# Substitutions in an antibody Fv against the NLRP2 pyrin domain

The starting design was a 225-residue antibody Fv modelled against a largely helical face of the pyrin domain of human NACHT, LRR and PYD domains-containing protein 2 (NLRP2). All structures and binding effects here were computed, and would need experiments to confirm them.

Target: MVSSAQMGFNLQALLEQLSQDELSKFKYLITTFSLAHELQKIPHKEVDKADGKQLVEILTTHCDSYWVEMASLQVFEKMHRMDLSERAKDEVRE

Starting design: VH: QITLKESGPTLVKPTQTLTLTCTVSGFSLTRYIVHWIRQPPGKALEWLGVIVRSGNARYNAAFMSRLTITKDNSKNQVVLTMNNMDPVDTATYYCARDLFLNGGLDYWGQGTLVTVSS VL: DIQMTQSPSSLSASVGDRVTITCKASQDISKLFAWYQQKPGKAPKLLIYDTSKRATGVPDRFSGSGYGTDFTFTISSLQPEDIATYFCQQGYSFPFTFGQGTKLEIK

Backbone model:
Amino acid sequence: MVSSAQMGFNLQALLEQLSQDELSKFKYLITTFSLAHELQKIPHKEVDKADGKQLVEILTTHCDSYWVEMASLQVFEKMHRMDLSERAKDEVRE
Amino acid sequence: QITLKESGPTLVKPTQTLTLTCTVSGFSLTRYIVHWIRQPPGKALEWLGVIVRSGNARYNAAFMSRLTITKDNSKNQVVLTMNNMDPVDTATYYCARDLFLNGGLDYWGQGTLVTVSS
Amino acid sequence: DIQMTQSPSSLSASVGDRVTITCKASQDISKLFAWYQQKPGKAPKLLIYDTSKRATGVPDRFSGSGYGTDFTFTISSLQPEDIATYFCQQGYSFPFTFGQGTKLEIK
Repeated sequence: MVSSAQMGFNLQALLEQLSQDELSKFKYLITTFSLAHELQKIPHKEVDKADGKQLVEILTTHCDSYWVEMASLQVFEKMHRMDLSERAKDEVRE
Repeated sequence: QITLKESGPTLVKPTQTLTLTCTVSGFSLTRYIVHWIRQPPGKALEWLGVIVRSGNARYNAAFMSRLTITKDNSKNQVVLTMNNMDPVDTATYYCARDLFLNGGLDYWGQGTLVTVSS
Repeated sequence: DIQMTQSPSSLSASVGDRVTITCKASQDISKLFAWYQQKPGKAPKLLIYDTSKRATGVPDRFSGSGYGTDFTFTISSLQPEDIATYFCQQGYSFPFTFGQGTKLEIK
């Protein structure tokens, strides 16, 4: 509840735009993101089975929402999903 | 009208602790995050740290042992505390607003020059 | 830490000239990159964020481009009020790091 209320954009809604293959790629990239050690420590077993909502809960439980947001934007860009990263930035500016 | 203003002592002796307060207006610390940056005279800007919406802080590793950033959302204040000041810490200190990510610091305080000398 | 290297360190140009400043990052920082203007005794002013987006109230003559490691800032037609130091900043990872600055003067 608290972690979700502190997000500057609706990460769950963005993750729901991903195919299952894309979601798996997001999970891999976000948990190997070199700049947030807290994300690297998340057991992949916990993440592998998560849907978008569960994934947001897992990430924000292990890591401050600022770092989750930063990592998510960079992962979307690395996945060539700049449409999602730009939408997230627009949501914060609204 | 969005403003940030740094306040605190302008002269500190070596080994003393510096405390600076950034008072913000026109935006909420529950939504925006605040960075502290300094600029030694004639030199490049140097990032010190950030306090994020939840109140957690992250620091530049070069300063991590002597730097603390805290905030009080209801008072619109962000506080920098830096222990064991040294003459090399003489600089103009700024607080600056970030909407969320590293896209740019859109509003800055006017800065306060802190001189560290005997 | 990610090092930002600006070129040139100083530049002299005439009113109406096109001015170009470059910044190189020591690693890929995608487009998480900003340009600032700083006049003597003043706080920095954000001009460009996300590589190419103008901040509110910034004139059209200011623009930015780039991706990855190589970034460019352009003033399409230099005005007298543009005399300042300009510097870049990567926003990809903490610590934020800034270029050393380019001092722009009018001939």

Binder residues are marked HC (heavy chain) or LC (light chain), and unmarked residues belong to the target. Numbering is sequential along each chain and follows no antibody scheme.

In CDR-H2, HC Ser54 and HC Asn56 hydrogen-bonded to Asp64, HC Arg53 paired with Glu69, and HC Arg58 lay against Trp67. HC Ile33 and HC Val52 met Tyr66, while CDR-H3 covered a nonpolar patch including Phe9, Met70, Leu73 and Val92. The light chain added salt bridges to Glu86 and Lys89. Each round modified the template, meaning the best design up to that point.

## Round 1: HC Arg58 and HC Gly103

The binder with tyrosine in place of HC Arg58 and arginine in place of HC Gly103 was predicted to outbind the starting design, and became the template. HC Tyr58 kept the packing against Trp67 and added a hydrogen bond to it. HC Arg103 formed a salt bridge with Glu77, where glycine had made no lasting contact. This round could not separate their contributions.

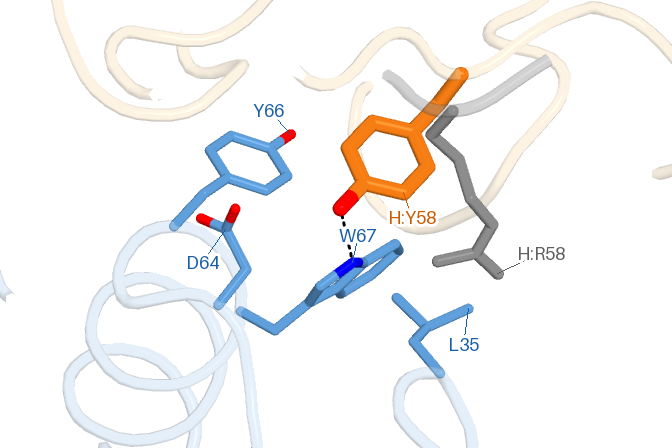
Tyrosine in place of HC Arg58, near Tyr66 and Trp67, with the old side chain gray, the new one orange and target residues blue. Each close-up shows one of several predicted models, with close polar atoms joined by dashes; the text counts only contacts that most of the models share.

## Round 2: HC Val52

Predicted binding was weaker with threonine in place of HC Val52. Threonine still touched Tyr66 and gained a hydrogen bond to Asp64, but HC Ser54 lost its own bond to that residue. The new hydroxyl may have competed for an already well-served carboxylate.

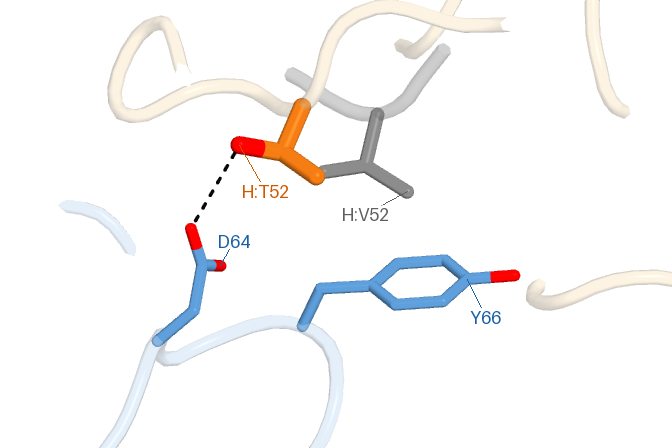
Threonine in place of HC Val52, beside Asp64 and Tyr66.

## Round 3: HC Arg53 and HC Asp106

Given tyrosine in place of HC Arg53 and glutamate in place of HC Asp106, the binder was expected to bind far less readily. HC Arg53 had bonded to the Gln6 backbone and made a salt bridge with Glu69, whereas HC Asp106 had no stable contact. Losing the charge pair was a plausible cause, but the variant could not be placed reliably on the target and neither substitution was tested alone.

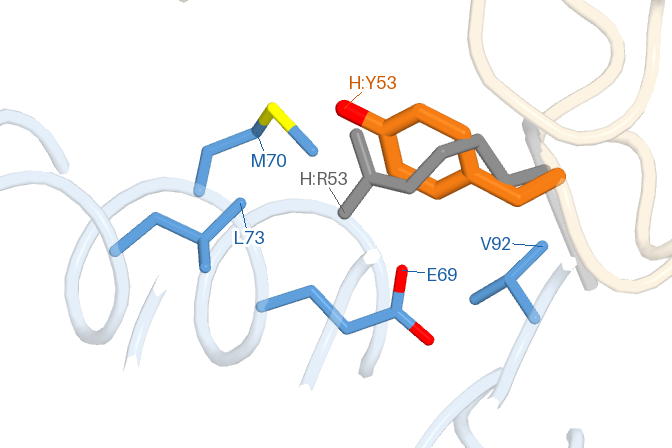
Tyrosine in place of HC Arg53, with Glu69, Met70, Leu73 and Val92, and the old binder overlaid on the new pose.

## Round 4: HC Arg103

Taken alone, proline in place of HC Arg103 probably loosened predicted binding. The salt bridge to Glu77 vanished, and HC Phe100 traded Leu73 and Lys89 for Tyr66 and Glu69. Proline, short and restrictive to the backbone, may have distorted this part of the loop.

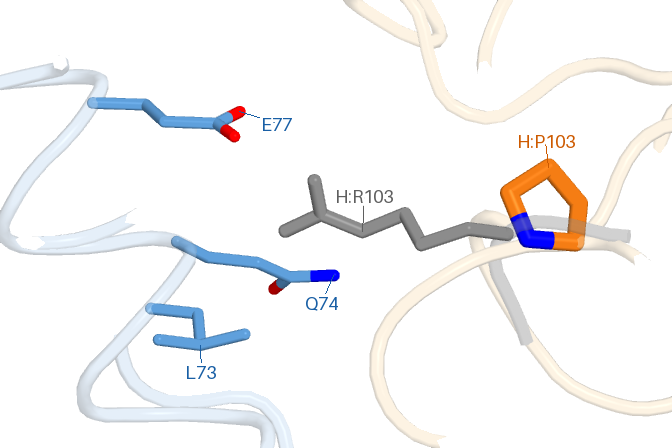
Proline in place of HC Arg103, with Leu73, Gln74 and Glu77.

## Round 5: LC Lys31

The binder with threonine in place of LC Lys31 roughly matched the template in predicted binding, and was not kept. Lysine had only grazed Glu77, Met82 and Glu86, and threonine only grazed Glu77, so there was apparently little to lose.

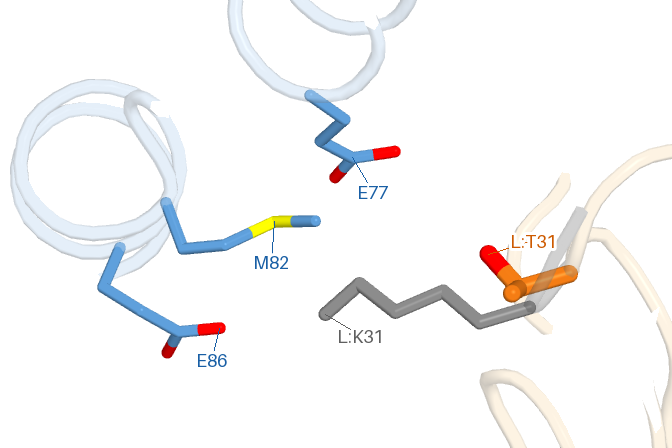
Threonine in place of LC Lys31, near Glu77, Met82 and Glu86.

## Round 6: HC Asn102

Computed binding was stronger with serine in place of HC Asn102, and the substitution was carried forward. Asparagine had bonded to Tyr66 and rested on Met70, while serine merely brushed Lys89 and Arg93. HC Leu101 gained Phe9 and HC Arg103 gained Met70, although HC Phe100 lost Leu73 and Lys89. The smaller residue may have helped by letting CDR-H3 settle differently.

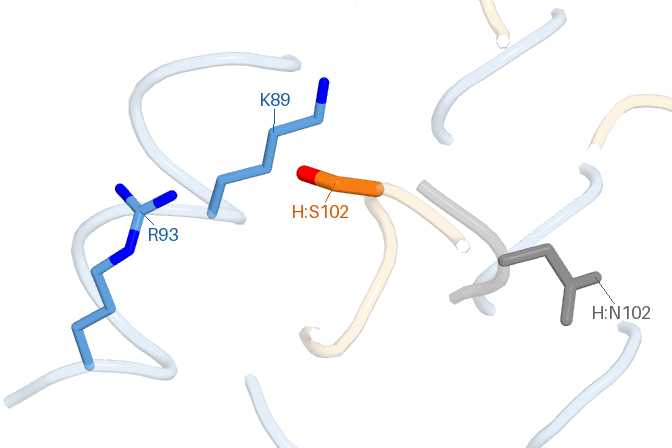
Serine in place of HC Asn102, near Lys89 and Arg93, with the old binder overlaid on the new pose.

## Round 7: HC Arg103

With glutamine in place of HC Arg103, the binder was predicted to bind about as before, and arginine stayed. Arginine had lain against Met70, whereas glutamine met Lys89. A positive charge here appeared dispensable.

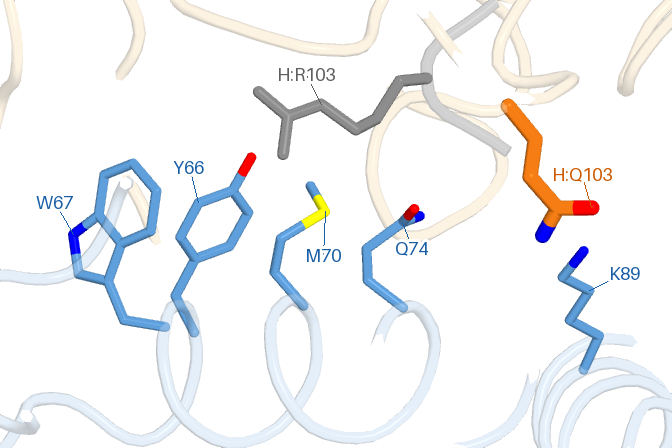
Glutamine in place of HC Arg103, with Tyr66, Met70 and Lys89.

## Round 8: HC Ile33

On its own, valine in place of HC Ile33 gave looser modelled binding than the template. Both side chains touched Tyr66, but valine, one carbon smaller, may have covered the ring less well. HC Arg53 also lost its bond to the Gln6 backbone.

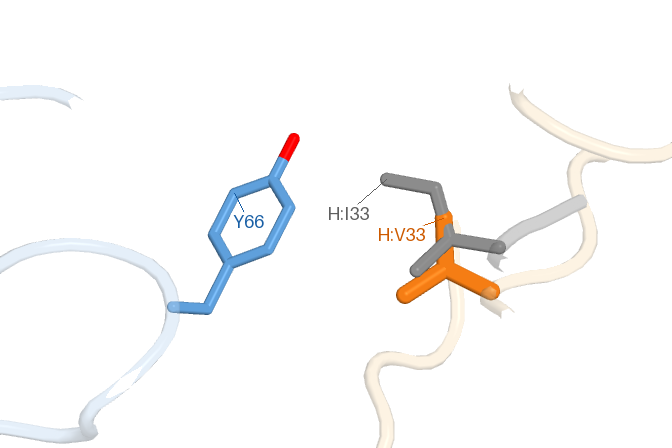
Valine in place of HC Ile33, against Tyr66.

## Round 9: LC Tyr92

The binder with asparagine in place of LC Tyr92 was about level with the template in predicted affinity, and was set aside. Tyrosine had leaned on Leu35 and asparagine found no consistent partner, suggesting that this packing contributed little.

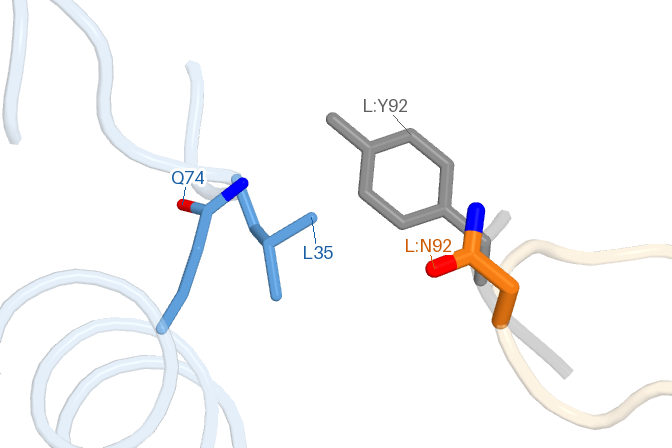
Asparagine in place of LC Tyr92, near Leu35 and Gln74.

## Round 10: LC Ser30

Modelled binding was about the same with arginine in place of LC Ser30, so serine remained. Serine had only skimmed Glu77. Arginine brought its positive charge close to that of Lys78, with no evident net cost.

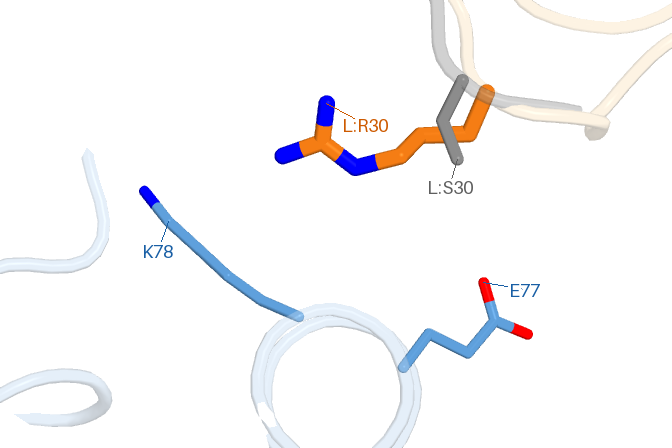
Arginine in place of LC Ser30, near Glu77 and Lys78.

## Round 11: HC Ser54

Carrying alanine in place of HC Ser54, the binder was predicted to bind far less readily. Serine had hydrogen-bonded to Asp64. Alanine still touched that residue and made a backbone hydrogen bond, but the pose shifted, HC Asn56 lost its bond to Asp64, and HC Val52 left Tyr66. The serine hydroxyl seemed to hold CDR-H2 in register.

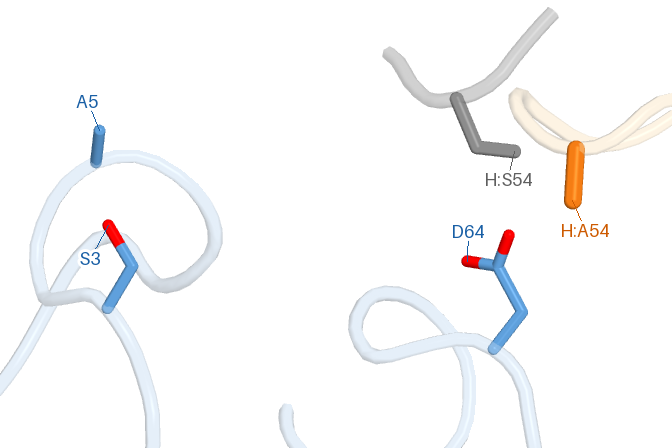
Alanine in place of HC Ser54, with Ser3, Ala5 and Asp64.

## Round 12: HC Phe100

Taken alone, isoleucine in place of HC Phe100 left expected binding about as tight as the template's, and was not adopted. Phenylalanine had contacted Glu69 and Val92; isoleucine kept Val92 and added a backbone hydrogen bond to Arg93. An aromatic ring seemed unnecessary.

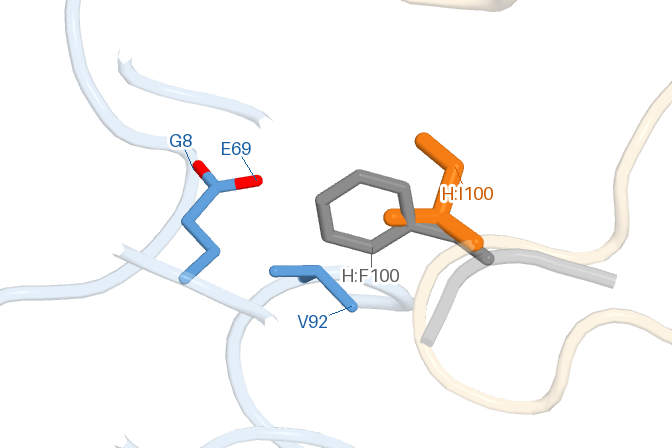
Isoleucine in place of HC Phe100, near Gly8, Glu69 and Val92.

## Round 13: HC Phe100

The binder with proline in place of HC Phe100 was computed to outbind the template, and replaced it. Proline gave up Glu69, kept Val92 and made a backbone hydrogen bond to Arg93, while HC Leu101 gained Ala88. Isoleucine had done likewise without benefit, so these contacts did not explain the gain. Proline may have stiffened the loop in a suitable shape.

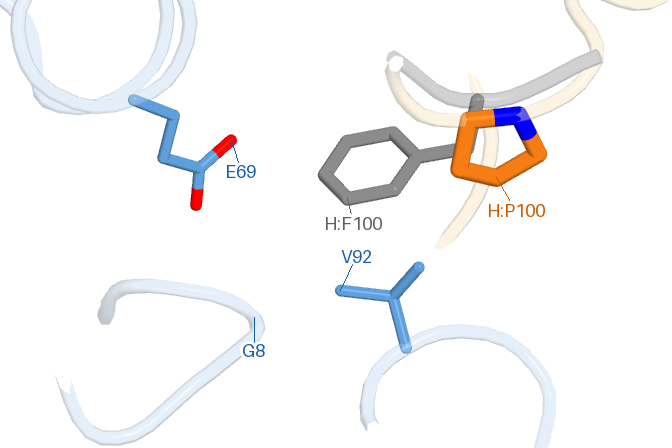
Proline in place of HC Phe100, near Gly8, Glu69 and Val92.

## Round 14: HC Leu101

Predicted binding was weaker with tryptophan in place of HC Leu101. Leucine had nestled among Phe9, Leu73, Ala88, Lys89 and Val92. Tryptophan lost Ala88 but spread to Gly8, Met70 and Glu69, hydrogen-bonding to the last. Despite its wider reach, the bulky ring may have fitted this patch less well.

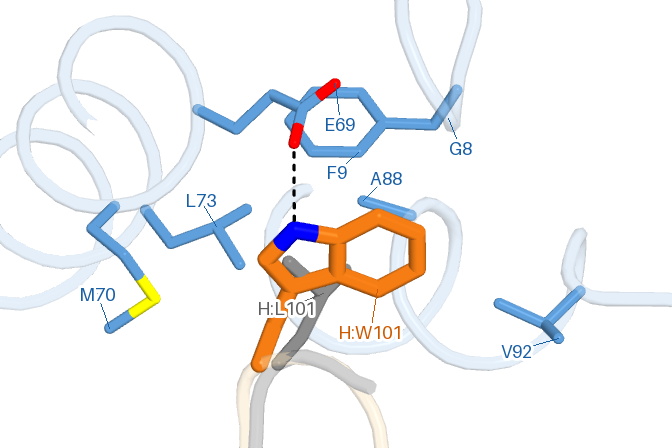
Tryptophan in place of HC Leu101, among Phe9, Glu69, Leu73, Ala88 and Val92.

## Round 15: LC Tyr92

With methionine in place of LC Tyr92, the binder was expected to bind much as before, and the template stood. Tyrosine had touched Leu35 and bonded to Gln74, while methionine scarcely reached either. These contacts again appeared peripheral.

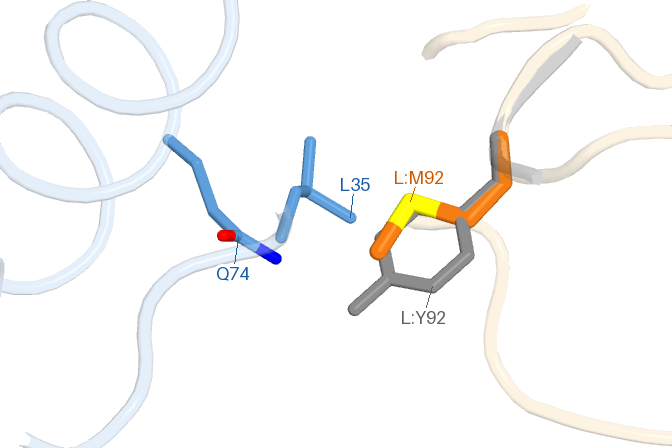
Methionine in place of LC Tyr92, near Leu35 and Gln74.

## Round 16: HC Arg103

Tried alone on the newer template, glutamine in place of HC Arg103 gave about equally tight predicted binding, and was not kept. Both residues bonded to Tyr66 and lay against Met70, suggesting that a long polar side chain sufficed.

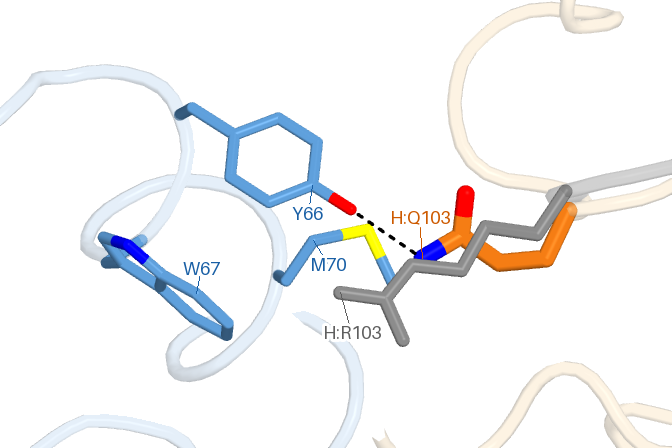
Glutamine in place of HC Arg103, beside Tyr66, Trp67 and Met70.

## Round 17: HC Tyr58

The binder with arginine in place of HC Tyr58 fell far short of the template in predicted binding. Arginine still lay against Trp67 but lacked tyrosine's hydrogen bond to it, and HC Asn56 lost its bond to Asp64. This reversal isolated one substitution from round 1 and supported tyrosine's importance, perhaps because it offered the indole both a ring and a hydroxyl.

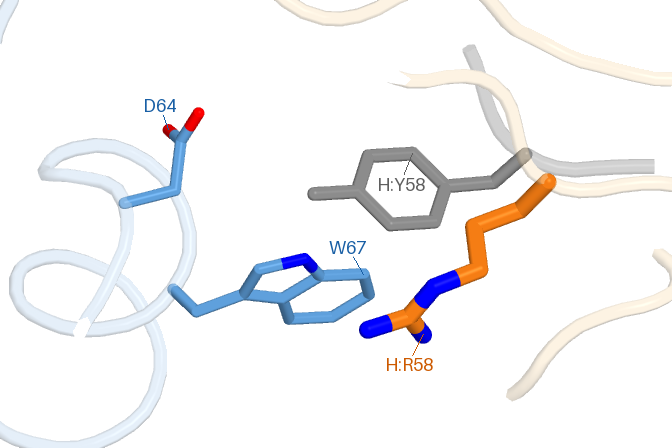
Arginine in place of HC Tyr58, with Asp64 and Trp67.

## The final design and the target's preferences

The best design came from round 13 and was predicted to bind far better than the start. It carried HC Tyr58, HC Pro100, HC Ser102 and HC Arg103, with the light chain unchanged.

Final design: VH: QITLKESGPTLVKPTQTLTLTCTVSGFSLTRYIVHWIRQPPGKALEWLGVIVRSGNAYYNAAFMSRLTITKDNSKNQVVLTMNNMDPVDTATYYCARDLPLSRGLDYWGQGTLVTVSS VL: DIQMTQSPSSLSASVGDRVTITCKASQDISKLFAWYQQKPGKAPKLLIYDTSKRATGVPDRFSGSGYGTDFTFTISSLQPEDIATYFCQQGYSFPFTFGQGTKLEIK

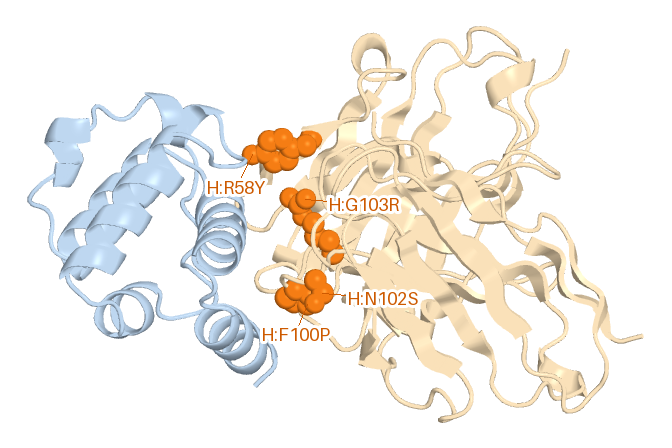
The final complex, with the target pale blue, the binder pale orange and side chains that differ from the start as orange spheres.

The predictions favored a binder anchored by the heavy chain at two patches. Around Asp64 to Glu69, they favored hydrogen-bonding HC Ser54, aromatic HC Tyr58 against Trp67, and nonpolar HC Ile33 and HC Val52 against Tyr66. The HC Arg53 salt bridge also looked worth keeping, though it was never tested alone. Around Phe9, Leu73 and Val92, they favored medium-sized, nonpolar HC Leu101 between rigid HC Pro100 and small HC Ser102.

Arginine and glutamine served about equally at HC position 103, and the substitutions tried at LC positions 30, 31 and 92 made little difference. The predictions argued most clearly against alanine at HC 54 and arginine at HC 58. They also disfavored a hydroxyl at HC 52, a shorter side chain at HC 33, tryptophan at HC 101 and, probably, proline at HC 103.